# Designing a minibinder against gamma-glutamylcyclotransferase

A tryptophan on a β-strand, with charged residues nearby, marks a site on gamma-glutamylcyclotransferase from Paenibacillaceae, the target of this 85-residue minibinder. All structures and outcomes here are predicted by a model, and no binding has been measured.

Target sequence: MYGESGRHTIRVFVYGTLLPGMPNRHIIEPYVRAMQPGRVRGRLLDAGSYPALVLEPAIGLRFVRGNWTDIDADGLPVLDELEEFYGIEEKNDYERVWIRDADEPNHEGWVYVWPTARGYPEAAGDWWPDAASNSRNRS

Starting binder: SLFEILDEIIEEVLEARRRRNPNIDPYFIVRFGRDDDADDDDGPGSRTYRIVVQSGDRVRELRVRSNYSDEEYTRAIRRVLREFL

Every swap is made in the binder, and each mutant is compared with the working design, the best one so far. The starting binder has no reliable placement on the target.

## F32L and G33R

Together, F32L and G33R rank better, and this mutant becomes the working design. Both swaps lie in the binder's first strand. Arg33 forms a salt bridge with target Asp93, which glycine cannot do, while Leu32 only grazes target Tyr94. The charge pair may help settle the pose, but neither swap is tested alone.

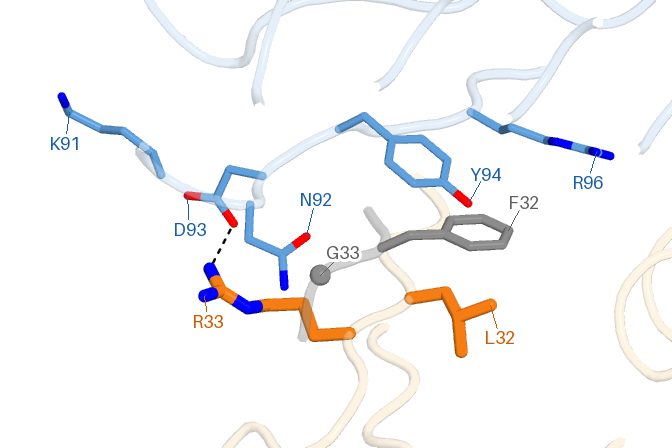
F32L and G33R, with old side chains gray, new ones orange, and target residues including Asp93, Tyr94 and Arg96 blue. Here and below, any dashes link polar atoms that lie close in one sampled model; the text goes by what most predictions agree on, which may be fewer bonds.

## F3L and V30F

Combining F3L with V30F is computed to be unfavorable, so both are dropped. In the working design, Phe3 of the first helix rests against target Leu76 and Arg96. Binder Val30 makes a backbone hydrogen bond with target Arg96 and touches target Trp110. The mutant has no dependable pose, perhaps because a ring at position 30 crowds the paired strands.

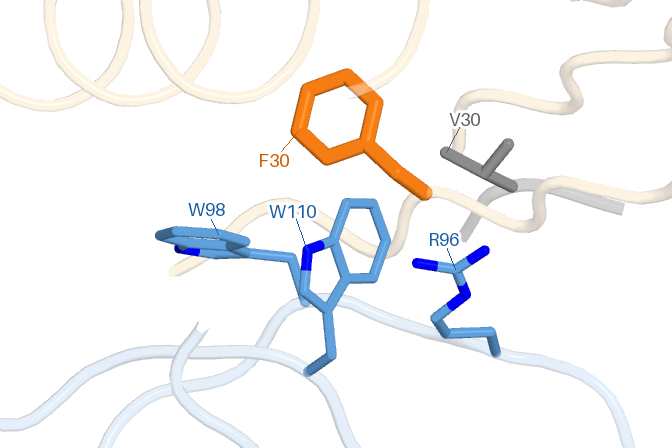
V30F beside target Arg96, Trp98 and Trp110.

## E11Q

E11Q is predicted to boost binding and is kept. Glu11, on the first helix, lies against target Trp98, whereas neutral Gln11 has no stable partner. The pose shifts: binder Phe3 gains target Ile10 and Trp110, and binder Val30 replaces Phe28 in bonding to Trp98's backbone. This realignment probably explains the gain.

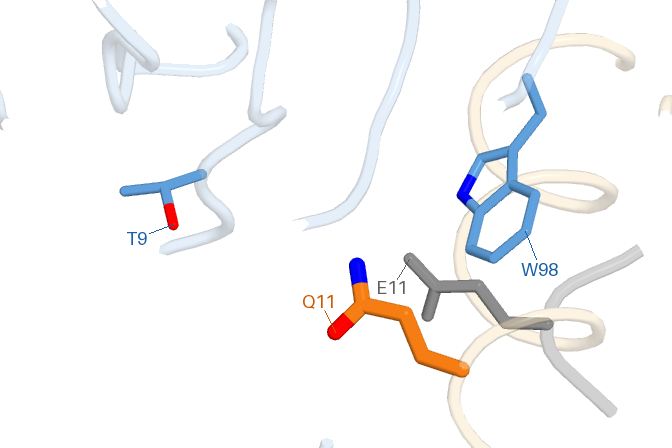
E11Q with target Thr9 and Trp98.

## R31Y

The strand swap R31Y ranks far worse and is discarded. Both side chains touch target Val97, but only arginine forms a salt bridge with target Glu95. Since the swap stands alone, losing that bridge is the likely cause.

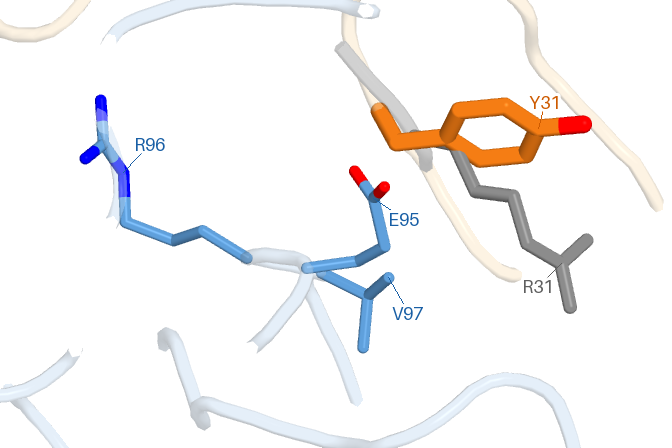
R31Y near target Glu95, Arg96 and Val97.

## I29T and P44K

I29T with P44K is predicted to be helpful, and both carry forward. The smaller, polar Thr29 keeps the strand's contacts with target Val97 and Ile99 but gives up target Pro57. Loop position 44 has no lasting target contact before or after. Elsewhere, binder Leu14, Asp25 and Tyr27 gain packing, though the cause of the improvement is unclear.

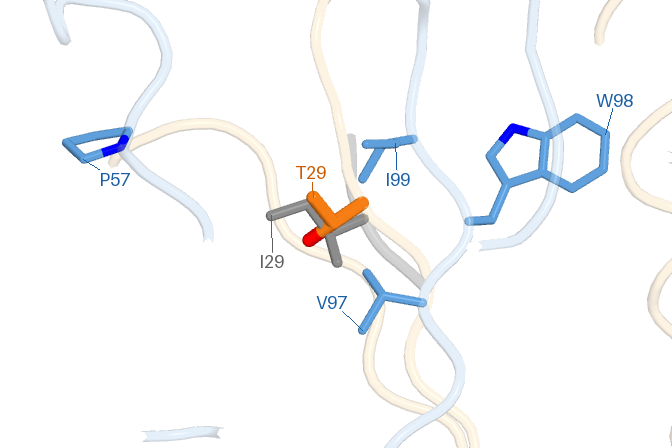
I29T among target Pro57, Val97, Trp98 and Ile99.

## R18Q and D25Q

R18Q plus D25Q is predicted to diminish binding, so the working design stands. Helix residue Arg18 has a salt bridge to target Glu108 and hydrogen bonds to target Pro105 and Asn106; Gln18 merely brushes Asn106. In the binder's loop, Gln25 reduces a salt bridge with target Arg100 to a hydrogen bond. Neutral amides seem poor substitutes for at least one of these charges.

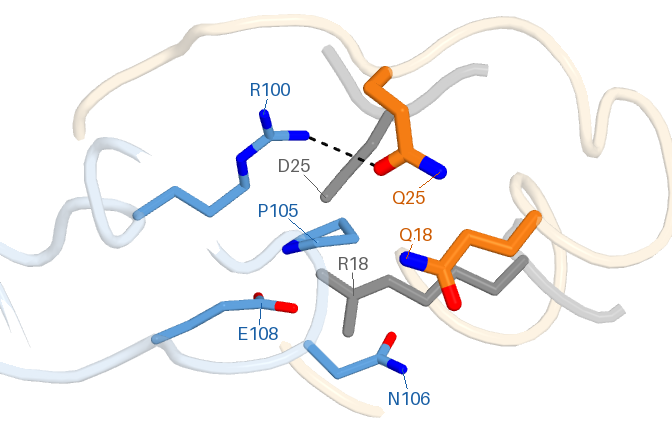
R18Q and D25Q with target Arg100, Pro105, Asn106 and Glu108.

## E4D and T29E

The mutant carrying E4D and T29E ranks worse and is set aside. Either acid at helix position 4 only skims the target. Binder Glu29 retains target Val97 but loses Ile99, suggesting that a charge suits this hydrophobic patch poorly, although E4D may contribute.

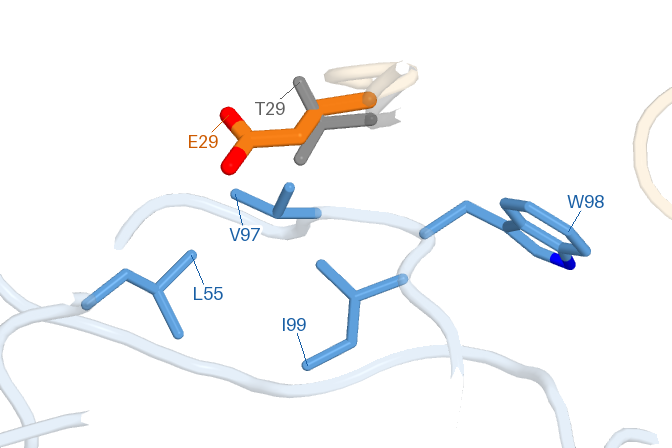
T29E alongside target Leu55, Val97, Trp98 and Ile99.

## E4L, D42A and A76I

E4L, D42A and A76I are predicted to be harmless together, but bring no gain and are not kept. Binder Leu4 adds hydrophobic contact with target Ile10, while positions 42 (a loop) and 76 (the second helix) still make no steady contact. Extra packing need not improve a design.

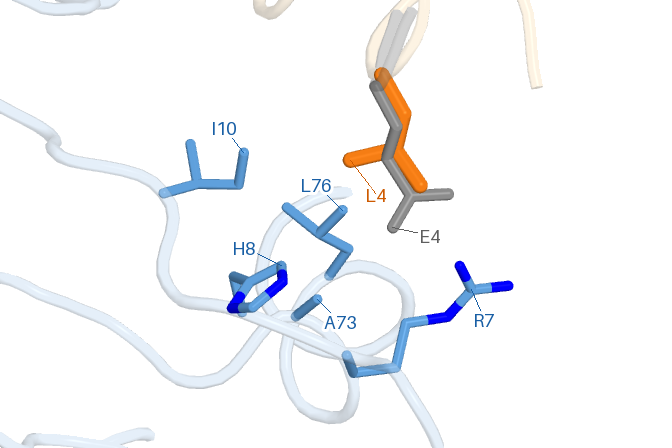
E4L near target His8, Ile10, Ala73 and Leu76.

## D7N, Y27D and V52T

The combination of D7N, Y27D and V52T is computed to be favorable and becomes the working design. Helix residue Asn7 keeps aspartate's contact with target Ile10 and hydrogen bond to target Trp110, and now also packs against that tryptophan. Loop residue 27 trades contact with target Ala58 for a salt bridge to target Arg100, and binder Gln11 settles against target Trp98. Position 52, in the second strand, has no stable target partner. Either interface swap could account for the gain.

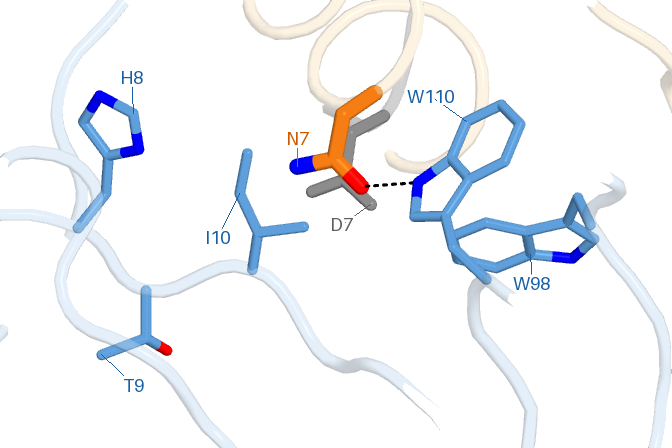
D7N with target Ile10, Trp98 and Trp110.

## E4K, N7Y and R31E

E4K, N7Y and R31E are predicted to be very harmful as a set and are rejected. No reliable pose remains. In the working design, Glu4 touches target Leu76, Asn7 bonds to target Trp110, and Arg31 pairs with target Glu95. Glu31 would plausibly repel that acid, but the other swaps may also hurt.

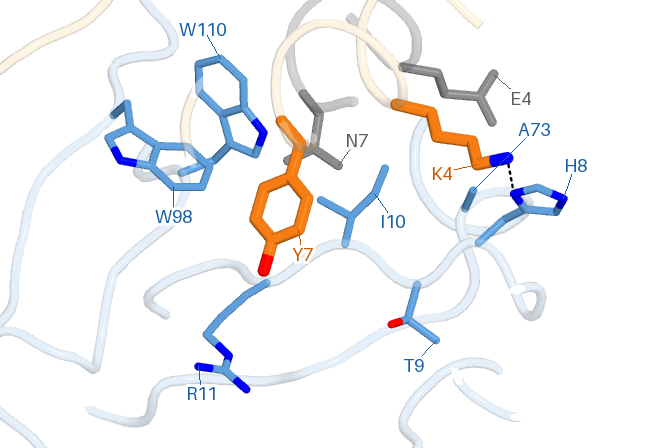
N7Y and E4K near target Ile10, Ala73, Trp98 and Trp110.

## I5K and L32R

With I5K and L32R, the mutant ranks far worse and is abandoned. It cannot be placed with confidence. Binder Leu32 ordinarily lies against target Arg96 and bonds to its backbone, so an arginine here may meet repulsion. Helix residue Ile5 has no steady target contact, but lysine there could disturb the binder's own fold.

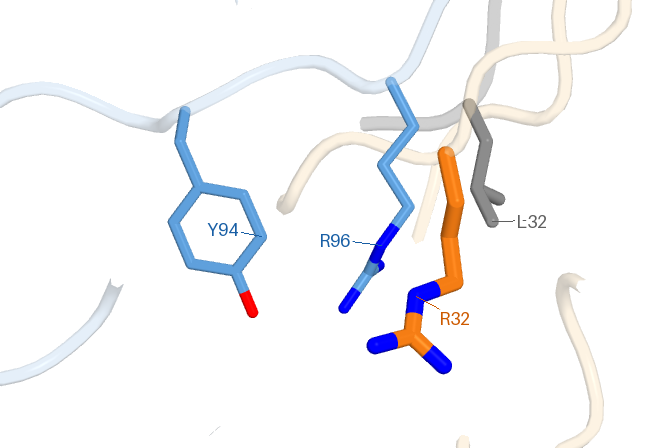
L32R, laid onto the earlier design's pose, with target Tyr94 and Arg96.

## F28V

F28V ranks about the same, and Phe28 stays. This loop ring leans on target Trp98, whereas valine scarcely reaches Trp98 or Ile99. The aromatic contact appears dispensable.

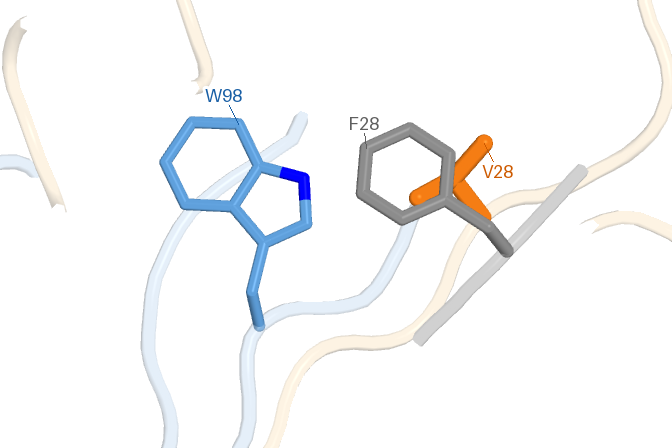
F28V beside target Trp98.

## D25F

D25F is computed to be unfavorable and is not adopted. Binder Phe25 packs against target Pro105 but forfeits both the salt bridge and a backbone hydrogen bond to target Arg100. As the earlier glutamine mutant also suggests, this position seems to prefer a negative charge.

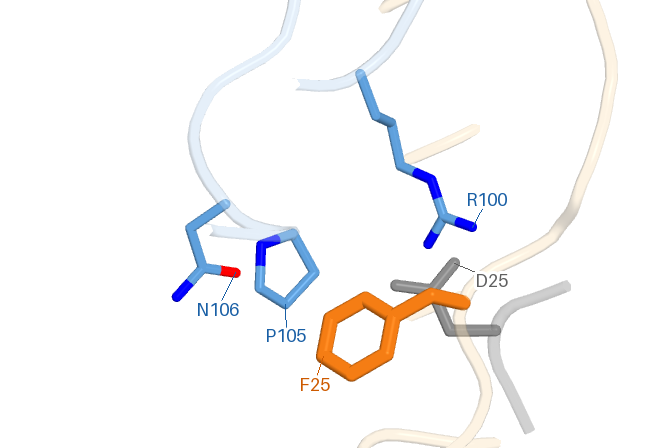
D25F with target Arg100, Pro105 and Asn106.

## F3L and E4L

Pairing F3L with E4L is predicted to be neutral, leaving the working design unchanged. Binder Leu3 retains target Leu76, Arg96 and Trp110 but loses target Ile10, which binder Leu4 picks up. This points to V30F as the earlier problem, although Leu4 may be compensating here.

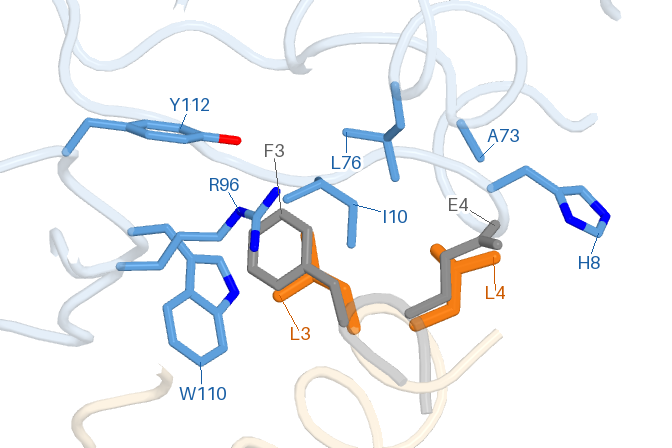
F3L and E4L among target Ile10, Ala73, Leu76, Arg96 and Trp110.

## I5T, R18S and L32F

I5T, R18S and L32F together are predicted to diminish binding sharply, and none is retained. Binder Ser18 loses the salt bridge to target Glu108, while position 5 still lacks a target partner. Binder Phe32 keeps leucine's contacts with target Arg96, yet the pose shifts and binder Phe28 and Thr29 lose packing. The lost charge, added bulk or altered fold could each be responsible.

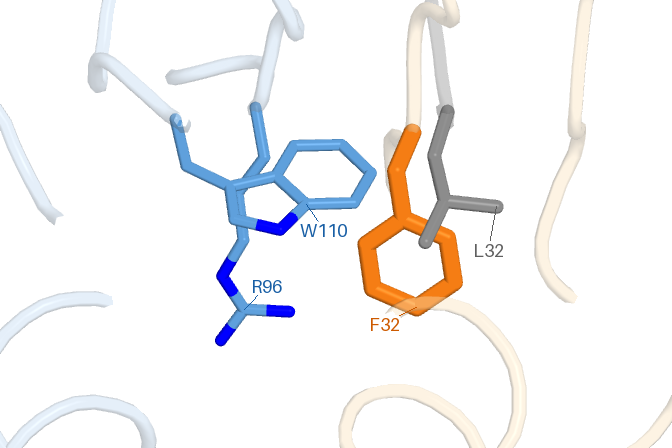
L32F near target Arg96 and Trp110.

## F3Q and E8G

F3Q with E8G is computed to be strongly unfavorable and is dropped. Binder Gln3 hydrogen-bonds to target Arg96 but loses the hydrophobic target residues Ile10 and Leu76. Binder Asp27 also loses its salt bridge. Binder Glu8 only brushes target Tyr2, so any cost of glycine more likely comes from loosening the helix.

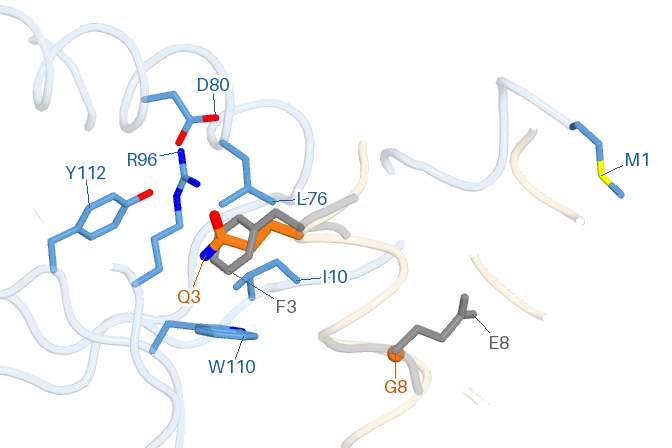
F3Q and E8G with target Ile10, Leu76, Arg96 and Trp110.

## What this target wants

The best design carries D7N, E11Q, Y27D, I29T, F32L, G33R, P44K and V52T. It ranks far better than the start, and its predicted interface is confident.

Final binder: SLFEILNEIIQEVLEARRRRNPNIDPDFTVRLRRDDDADDDDGKGSRTYRITVQSGDRVRELRVRSNYSDEEYTRAIRRVLREFL

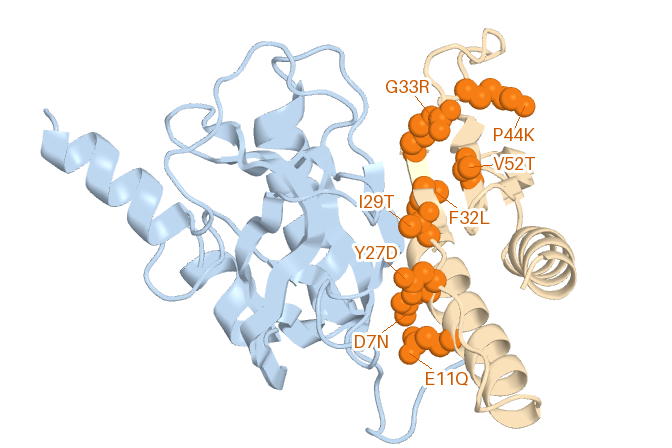
The whole final complex, with the target pale blue, the binder pale orange, and side chains that differ from the start as orange spheres.

The predictions favor a binder strand whose Val30 and Leu32 pair with the backbone of target Trp98 and Arg96. Along it, they prefer an uncharged residue at 29 and an arginine at 31 facing target Glu95.

On the binder's helix, they favor a hydrophobic residue at 3 and asparagine at 7, with Leu6, Ile10 and Leu14 covering target Trp98 and Trp110. Complementary charges complete the interface: binder Asp25 and Asp27 meet target Arg100, and binder Arg18 meets target Glu108.

Binder positions 4 and 28 tolerate some change. The clearest predicted penalties come from replacing Arg31 or Asp25 with an aromatic residue. Combined swaps also caution against aromatic bulk at 30 or 32, positive charge at 32, a polar residue at 3, and the loss of Arg18.